The site on this alphaproteobacterial acyl carrier protein poses a mixed chemical problem. Its largely helical surface exposes aliphatic side chains right beside a serine, a histidine and charges of both signs, so a binder has to cover the greasy parts without leaving polar groups buried and unpaired. Our binder is a nanobody.

Target sequence: MTDGEALYNITSIVRDQLDDEAIVLDMDTVATSVEGWDSLSHVRIMIAVEEEFGVKFRTSEIAGLKNVGDLVRLVKNRD

Starting nanobody: QVQLQESGGGSVQPGGSLTLSCAASGYDFILVVTGWFRQAPGKENEGVAAIEVFSGKTTYADSVKGRFTISRDNAKDTVYLRMNSLKPEDTAIYYCASLVYLRELREFRDYWGQGTQVTVSS

Computed backbone of the complex, before any changes:
Amino acid sequence: MTDGEALYNITSIVRDQLDDEAIVLDMDTVATSVEGWDSLSHVRIMIAVEEEFGVKFRTSEIAGLKNVGDLVRLVKNRD
Amino acid sequence: QVQLQESGGGSVQPGGSLTLSCAASGYDFILVVTGWFRQAPGKENEGVAAIEVFSGKTTYADSVKGRFTISRDNAKDTVYLRMNSLKPEDTAIYYCASLVYLRELREFRDYWGQGTQVTVSS
């Protein structure tokens, strides 16, 4: 799985969870800069990513997320 | 099931310091927000400080700003309240409370600790 493939799927998840089809993400996008991406929606997004990619995140990984690239790396390092 | 365990309470003289800890344990949970609340005898429960686990954003009651600091150690699922320059008015039972997400239930739930006594007297 490439960075581009992971990023595409993550973008689709974020758009769905935040109900905003206009969202555009890249590897450097800071999660807290995205409108609607707050503490509650962050958990929903991370859970949806776990389900899509078949992974399970630790609390420290969820809380430590700075940008979308961090999330891409987390899902790729687990399969 | 999630449990919150407070510790670090005790008696100090005015101007002293204490650090409270709130350790969360349980199965398959995600901490979202943790806050400290206090209740003095004959008074209503009041929010003291809170921290959002993801953003690290903190909030404080006006009465404690500049004296209390809330922080987190996400690797240990623990939140701390460092209390400096303590006053007799800070005497209360301090409770931690957390909003958590339970993966098994797919739900957000609130949990409260049992409380720890802080006494500030000369």

Numbering runs sequentially along each chain rather than following an antibody scheme, and every mutation is in the nanobody. All structures and binding effects here are predictions from modelled interfaces, not measurements. Each mutant is built on, and compared with, the best design so far, which I call the working design.

## Mutant 1: positions 54 and 103

We begin with Phe54 to Tyr and Arg103 to Trp. Phe54, in CDR2, rests on the target's Thr32 and His42. Arg103, in CDR3, lies against target Ile47 and the like-charged Lys56, forms a salt bridge with Glu50 and hydrogen-bonds to the Phe57 backbone.

In this mutant, the predicted interaction is greatly weakened, and no reliable binding mode emerges. Tryptophan cannot replace the salt bridge, though the new tyrosine hydroxyl may also be responsible.

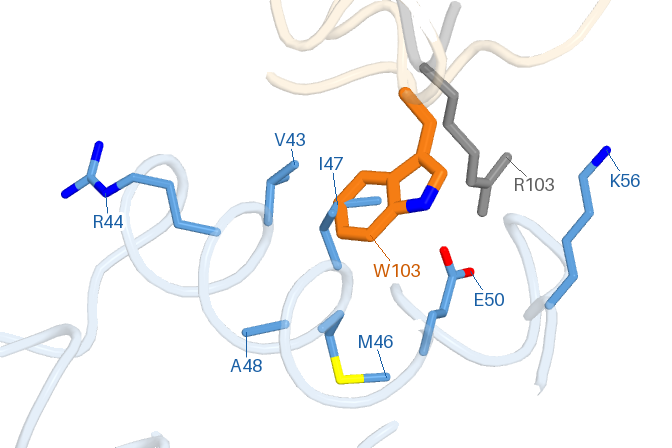
Arg103 to Trp, laid onto the earlier pose near Ile47, Glu50 and Lys56, with the old side chain gray, the new one orange and the target's residues blue. Each close-up shows one of several predicted models, with close polar atoms joined by dashes; the text follows the consensus of the predictions, so the two can differ.

## Mutant 2: positions 29 and 52

Here we have Phe29 to Tyr in CDR1 and Glu52 to Tyr in CDR2. Phe29 only grazes target Thr59, while Glu52 hydrogen-bonds to target Ser39.

This mutant is predicted to perform on par with the working design, which stays. Tyr29 remains peripheral, and Tyr52 leans against Ser39. Added packing on target Leu40, Ala63 and Leu65 may offset the lost hydrogen bond.

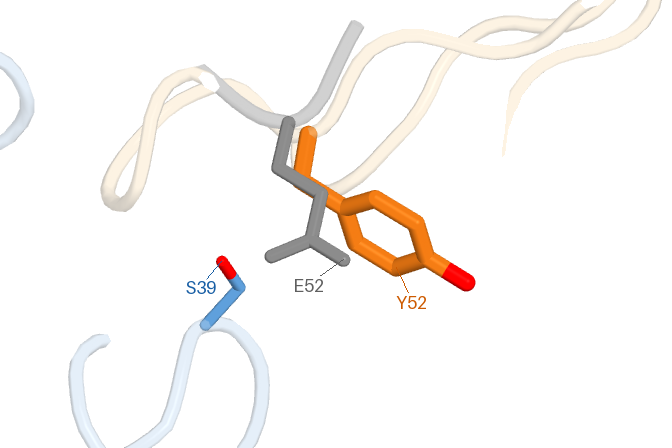
Glu52 to Tyr beside the target's Ser39.

## Mutant 3: positions 54 and 103

Phe54 to His changes the ring on target Thr32 and His42, and Arg103 to Ile changes the partner of target Glu50 and the Phe57 backbone.

The pair is likely to be highly detrimental to binding, and the model finds no convincing pose. Histidine is more polar than phenylalanine, and isoleucine's side chain donates no hydrogen bonds; either could account for the loss.

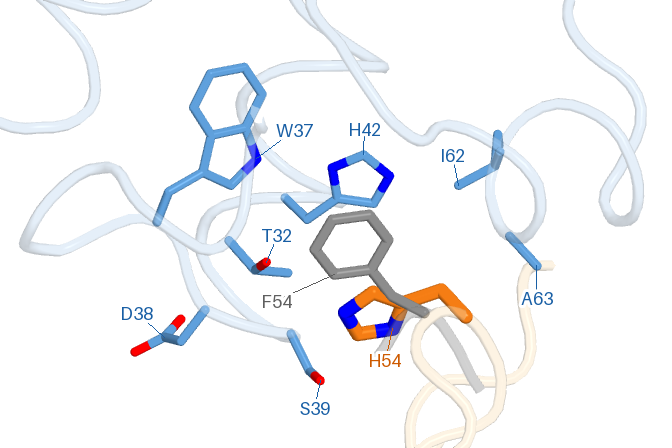
Phe54 to His, laid onto the earlier pose near Thr32, Ser39 and His42.

## Mutant 4: positions 31 and 108

Leu31 to Ile alters a CDR1 residue that just brushes target Thr59. Phe108 to Val alters a CDR3 ring covering target Leu40 and Val43.

With these mutations, predicted binding weakens. Ile31 makes no lasting contact, and Val108 scarcely reaches Leu40. Valine is probably too short to cover this hydrophobic patch, and small gains at target Ser39 and Ala31 apparently fail to compensate.

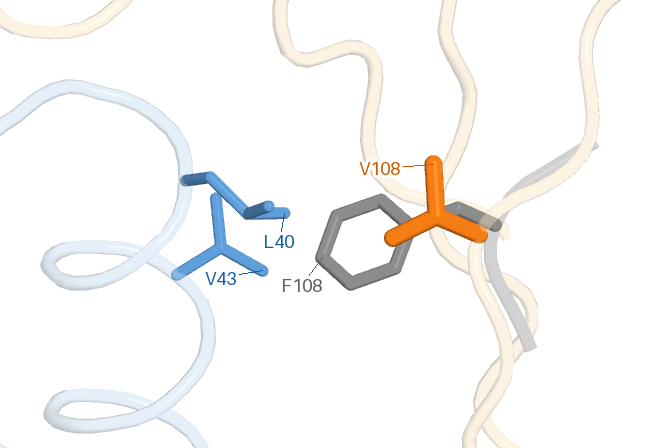
Phe108 to Val opposite Leu40 and Val43.

## Mutant 5: positions 33 and 100

Val33 to Thr, in CDR1, comes with Val100 to Ile, in CDR3. Neither valine touches the target consistently.

The modelled interaction is preserved, and the working design is unchanged. Both new side chains stay off the interface, which probably explains the tolerance, although the nanobody's Phe54 picks up target Asp38.

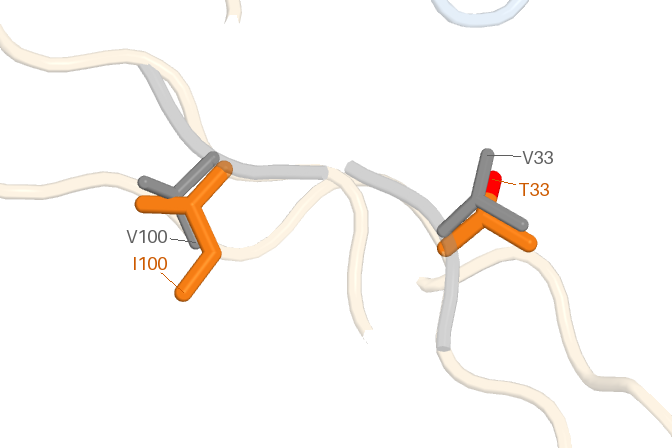
Val33 to Thr and Val100 to Ile, with no target residue close enough to be drawn.

## Mutant 6: positions 54 and 108

Phe54 to Arg replaces the ring on target Thr32 and His42, and Phe108 to His replaces the one on target Leu40 and Val43.

This mutant is expected to perform far worse than the working design, and its placement is uncertain. Both mutations put polar groups where hydrocarbon packed, and stripping water from them is probably costly.

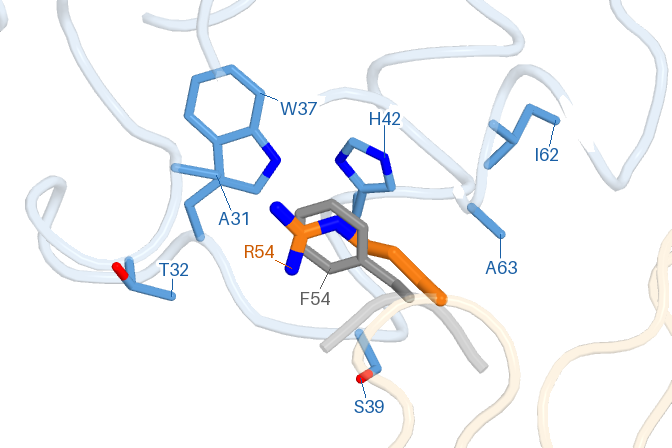
Phe54 to Arg near Thr32, Ser39 and His42.

## Mutant 7: positions 103 and 108

Arg103 to Asp reverses the charge paired with target Glu50. Phe108 to Arg introduces a charge where the ring meets target Leu40 and Val43.

Together they are likely to be very damaging to binding, with no dependable pose. I would suspect both: aspartate should repel Glu50, and an aliphatic patch offers arginine no counter-charge.

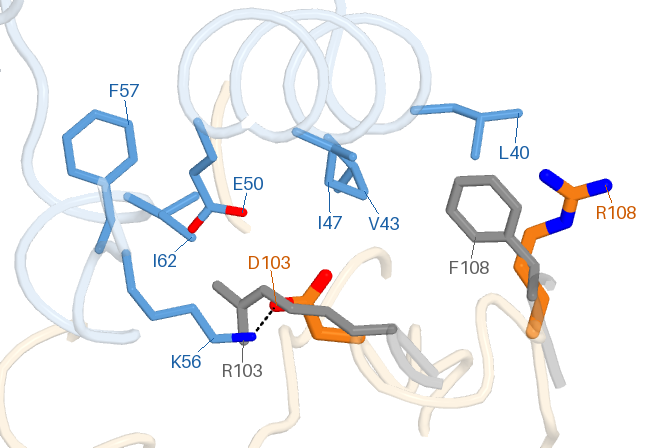
Arg103 to Asp and Phe108 to Arg, with Leu40, Val43, Glu50 and Lys56.

## Mutant 8: positions 29 and 101

Phe29 to Tyr, at the fringe by target Thr59, now comes with Tyr101 to Phe. Tyr101, in CDR3, sits on target Val43 and Ile47.

Predicted binding holds steady, so the working design stays. Tyr29 still only grazes Thr59, and CDR2 adds contacts with target Ala31, Asp38 and Ala63. Phe101 keeps the tyrosine's partners, suggesting that the hydroxyl contributes little.

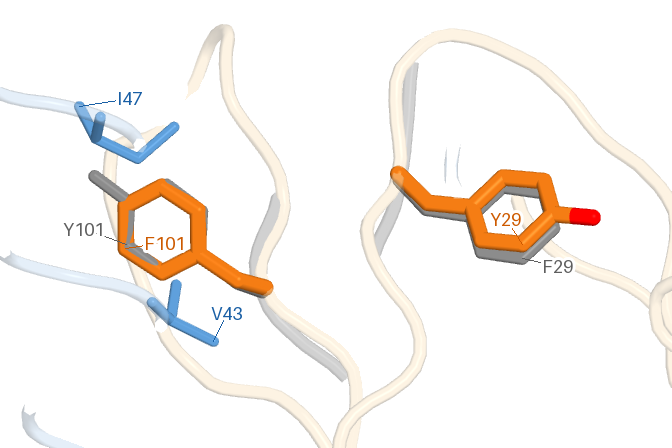
Tyr101 to Phe and Phe29 to Tyr, with Val43 and Ile47.

## Mutant 9: positions 101 and 103

Tyr101 to Met puts a flexible chain in place of the ring on target Val43 and Ile47. Arg103 to Ile again replaces the partner of target Glu50 and Phe57.

The computed interaction is severely weakened, leaving no trustworthy pose. Methionine is a reasonable match for an aliphatic surface, so I suspect the missing arginine more, though the two are not separated.

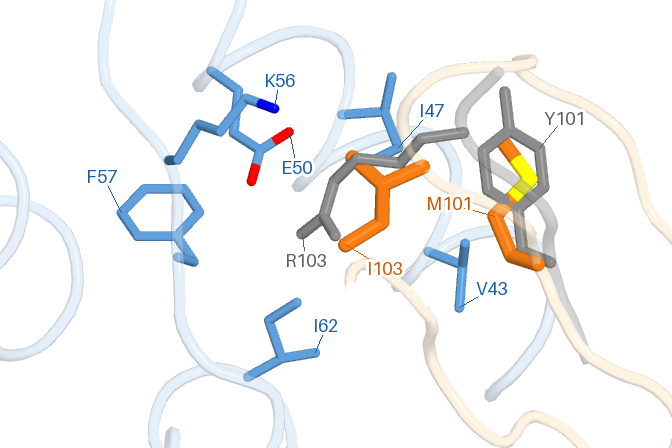
Arg103 to Ile and Tyr101 to Met, with Val43, Ile47 and Glu50.

## Mutant 10: positions 32 and 54

Val32 to Ser changes a CDR1 residue lying on target Ser39 and Val43. Phe54 to Tyr adds a hydroxyl to the ring by target Thr32 and His42.

The mutant is predicted to fall far below the working design and has no well-defined pose. Arg103 is intact here, so it evidently cannot hold the interface alone. Lost packing at 32 or a poorly accommodated hydroxyl at 54 could be the cause.

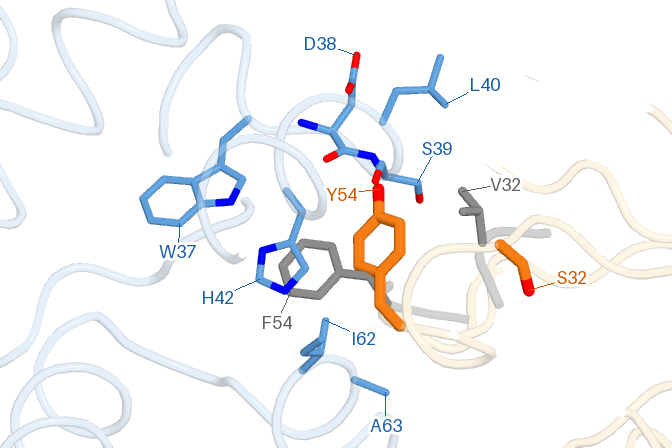
Phe54 to Tyr and Val32 to Ser, laid onto the earlier pose near Ser39, Leu40 and His42.

## Mutant 11: positions 55 and 103

Ser55 to Arg enlarges a CDR2 residue that hardly touches target Ser39. Arg103 to Leu changes the side chain spanning target Ile47, Glu50, Lys56 and Phe57.

This combination is likely to harm binding badly, and no credible complex results. Leucine might still cover Ile47 but cannot make the arginine's polar bonds. The bulk and charge of Arg55 may add to the trouble.

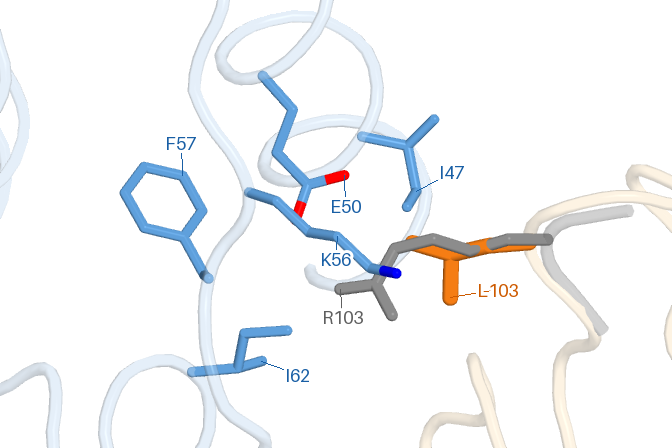
Arg103 to Leu, laid onto the earlier pose near Ile47, Glu50 and Phe57.

## Mutant 12: positions 33 and 54

Val33 to Asn changes a residue with no stable target contact. Phe54 to Leu swaps the ring on target Thr32 and His42 for a branched aliphatic chain.

With these, predicted binding improves, and this becomes the working design. Leu54 keeps Thr32 and His42, adds target Trp37, Asp38 and Ser39, and hydrogen-bonds to Ser39 through its backbone. Asn33 only brushes Ser39, and the nanobody's Ile30 loses target Ile47. The compact leucine probably lets CDR2 settle closer, although Asn33 may contribute.

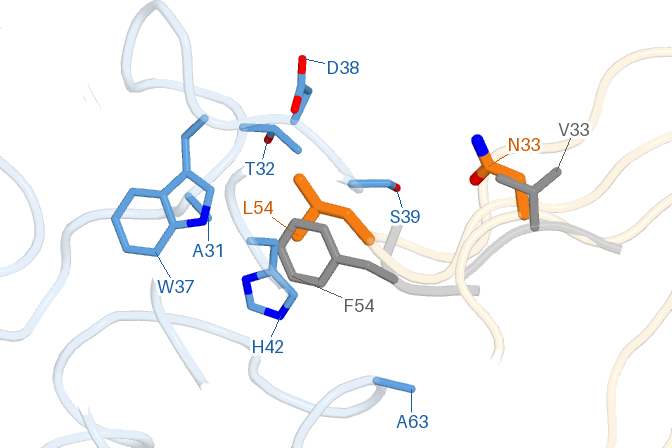
Phe54 to Leu and Val33 to Asn, with Thr32, Trp37, Asp38, Ser39 and His42.

## Mutant 13: positions 54 and 108

Leu54 to Arg replaces the residue nestled between target Thr32, His42 and the Trp37 to Ser39 loop. Phe108 to Tyr adds a hydroxyl to a ring now touching target Arg44 as well as Leu40 and Val43.

The predicted interaction is drastically weakened, with no secure pose. A long, charged side chain probably fits poorly in the leucine's niche, but the tyrosine cannot be cleared.

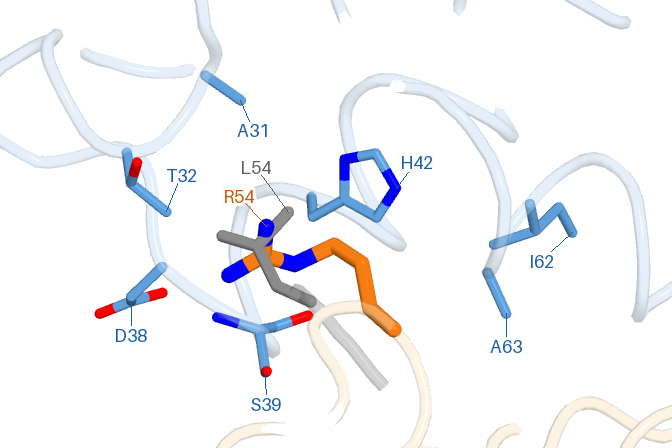
Leu54 to Arg, laid onto the earlier pose near Thr32, Asp38, Ser39 and His42.

## Mutant 14: positions 54 and 101

Leu54 to Phe restores the original ring at the target's Ser39 loop. Tyr101 to Phe removes the hydroxyl from the residue on target Val43 and Ile47.

This mutant is predicted to perform worse than the working design. Phe101 keeps its partners, but Phe54 meets only target His42 and Ala63, and the backbone hydrogen bond is gone. Since Phe101 was tolerated earlier, the loss points to leucine as the better fit at 54.

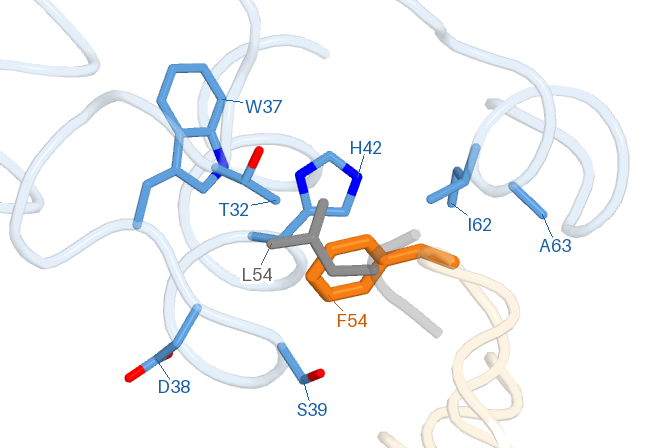
Leu54 to Phe among Ser39, His42 and Ala63.

## Mutant 15: positions 103 and 108

Arg103 to Lys retains the charge facing target Glu50. Phe108 to Leu retains a hydrophobic side chain over target Leu40, Val43 and Arg44.

The pair is likely to be strongly detrimental to binding, and the pose becomes unreliable. Conservative mutations can still remove something specific. Lysine may be unable to bridge Glu50 and the Phe57 backbone as a guanidinium does, and leucine offers less surface than the ring.

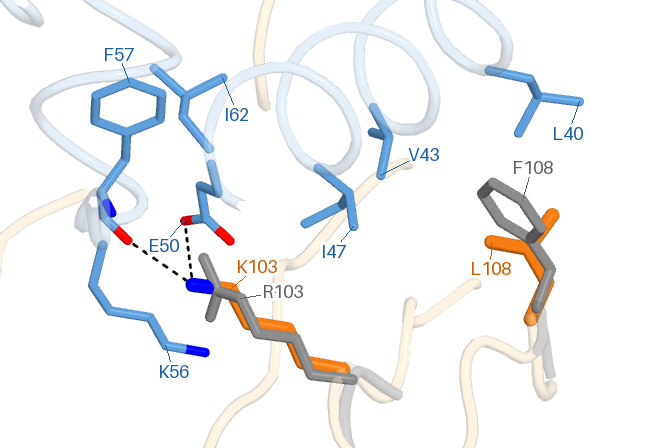
Arg103 to Lys and Phe108 to Leu, with Leu40, Val43, Glu50 and Phe57.

## Mutant 16: positions 52 and 54

Glu52 to Tyr replaces a hydrogen-bond partner of target Ser39. Leu54 to Ser shortens the side chain that fits between target Thr32, Ser39 and His42.

With both, predicted binding weakens sharply, and no clear pose remains. Tyr52 was tolerated on the starting design, so the likelier cause is that serine leaves the niche unfilled.

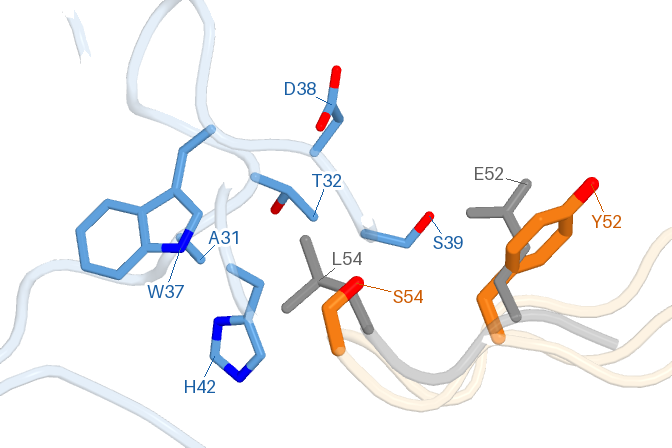
Leu54 to Ser and Glu52 to Tyr, laid onto the earlier pose near Thr32, Ser39 and His42.

## Mutant 17: positions 28 and 54

Asp28 to Trp changes the CDR1 residue that forms a salt bridge with target Lys56. Leu54 to Gln puts an amide into the niche by target Thr32 and Ser39.

The modelled interaction is much weakened. Trp28 hardly reaches Lys56, and the nanobody's Arg103 stops packing on that lysine. Gln54 keeps the backbone hydrogen bond and touches target Asp38, Ser39 and His42, but loses Thr32 and Trp37. The broken salt bridge and the reduced packing probably both count.

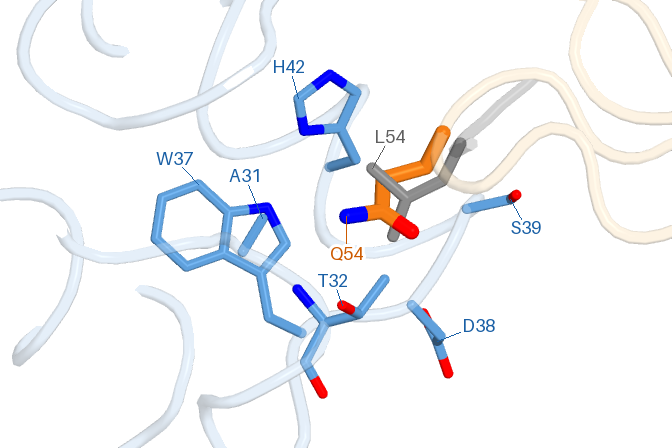
Leu54 to Gln near Thr32, Trp37, Ser39 and His42.

## Mutant 18: positions 55 and 106

Ser55 to Asn alters a residue now grazing target Thr32. Arg106 to Lys alters the CDR3 residue that forms a salt bridge with target Glu51.

This mutant is predicted to outperform the working design and takes its place. Asn55 still only grazes Thr32, and Lys106 makes just marginal contact with Glu51. The contacts do not explain the gain.

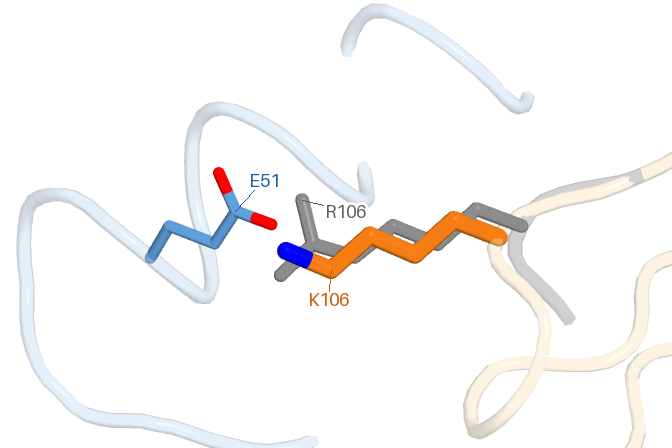
Arg106 to Lys near Glu51.

## Mutant 19: positions 53 and 101

Val53 to Ile extends a CDR2 side chain resting on target Ser39 and Ala63. Tyr101 to Ile replaces the ring on target Val43 and Ile47.

The pair is likely to benefit binding and is carried forward. Ile53 additionally reaches target Val43 and Ile62, Ile101 keeps the tyrosine's partners, and Lys106 gains target Ile47. The nanobody's Ile30 gives up Val43, and Leu54 gives up Trp37. Closer aliphatic packing is a plausible reason, though neither isoleucine is tested alone.

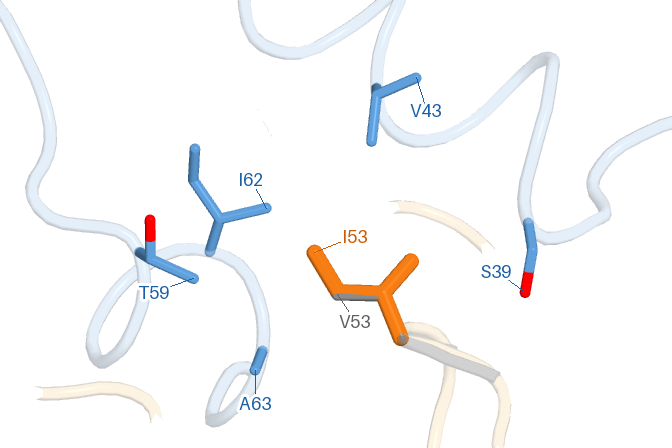
Val53 to Ile among Ser39, Val43, Ile62 and Ala63.

## The final design

That mutant is the best overall, with a confidently modelled interface and far better predicted binding than the start. It carries Val33 to Asn, Val53 to Ile, Phe54 to Leu, Ser55 to Asn, Tyr101 to Ile and Arg106 to Lys.

Final nanobody: QVQLQESGGGSVQPGGSLTLSCAASGYDFILVNTGWFRQAPGKENEGVAAIEILNGKTTYADSVKGRFTISRDNAKDTVYLRMNSLKPEDTAIYYCASLVILRELKEFRDYWGQGTQVTVSS

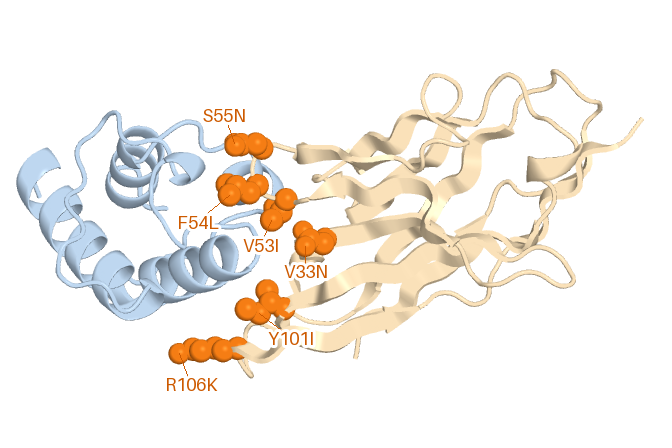
The whole final complex, with the target pale blue, the nanobody pale orange and the side chains that differ from the start as orange spheres.

## What this target wants

The predictions favor hydrophobic cover over the target's Leu40, Val43, Ile47 and Ile62. The nanobody supplies it with aliphatic residues at Ile30, Val32, Ile53, Leu99 and Ile101, together with the ring of Phe108. At position 54 they favor leucine, compact and nonpolar, between target Thr32 and His42, with its backbone bonded to Ser39. The nanobody's Glu52 also bonds to that serine but appears more replaceable.

Around this core they favor matched charges: the nanobody's Arg103 for target Glu50 and the Phe57 backbone, Asp28 for target Lys56, and Lys106 for target Glu51, a salt bridge that is present in the final model.

They argue against replacing Arg103, even with lysine, against polar, charged or aromatic residues at 54, and against shrinking Phe108 or making it polar. Every mutation was tested with a partner, so these preferences rest on recurring patterns, and whether any of these designs really binds remains unknown.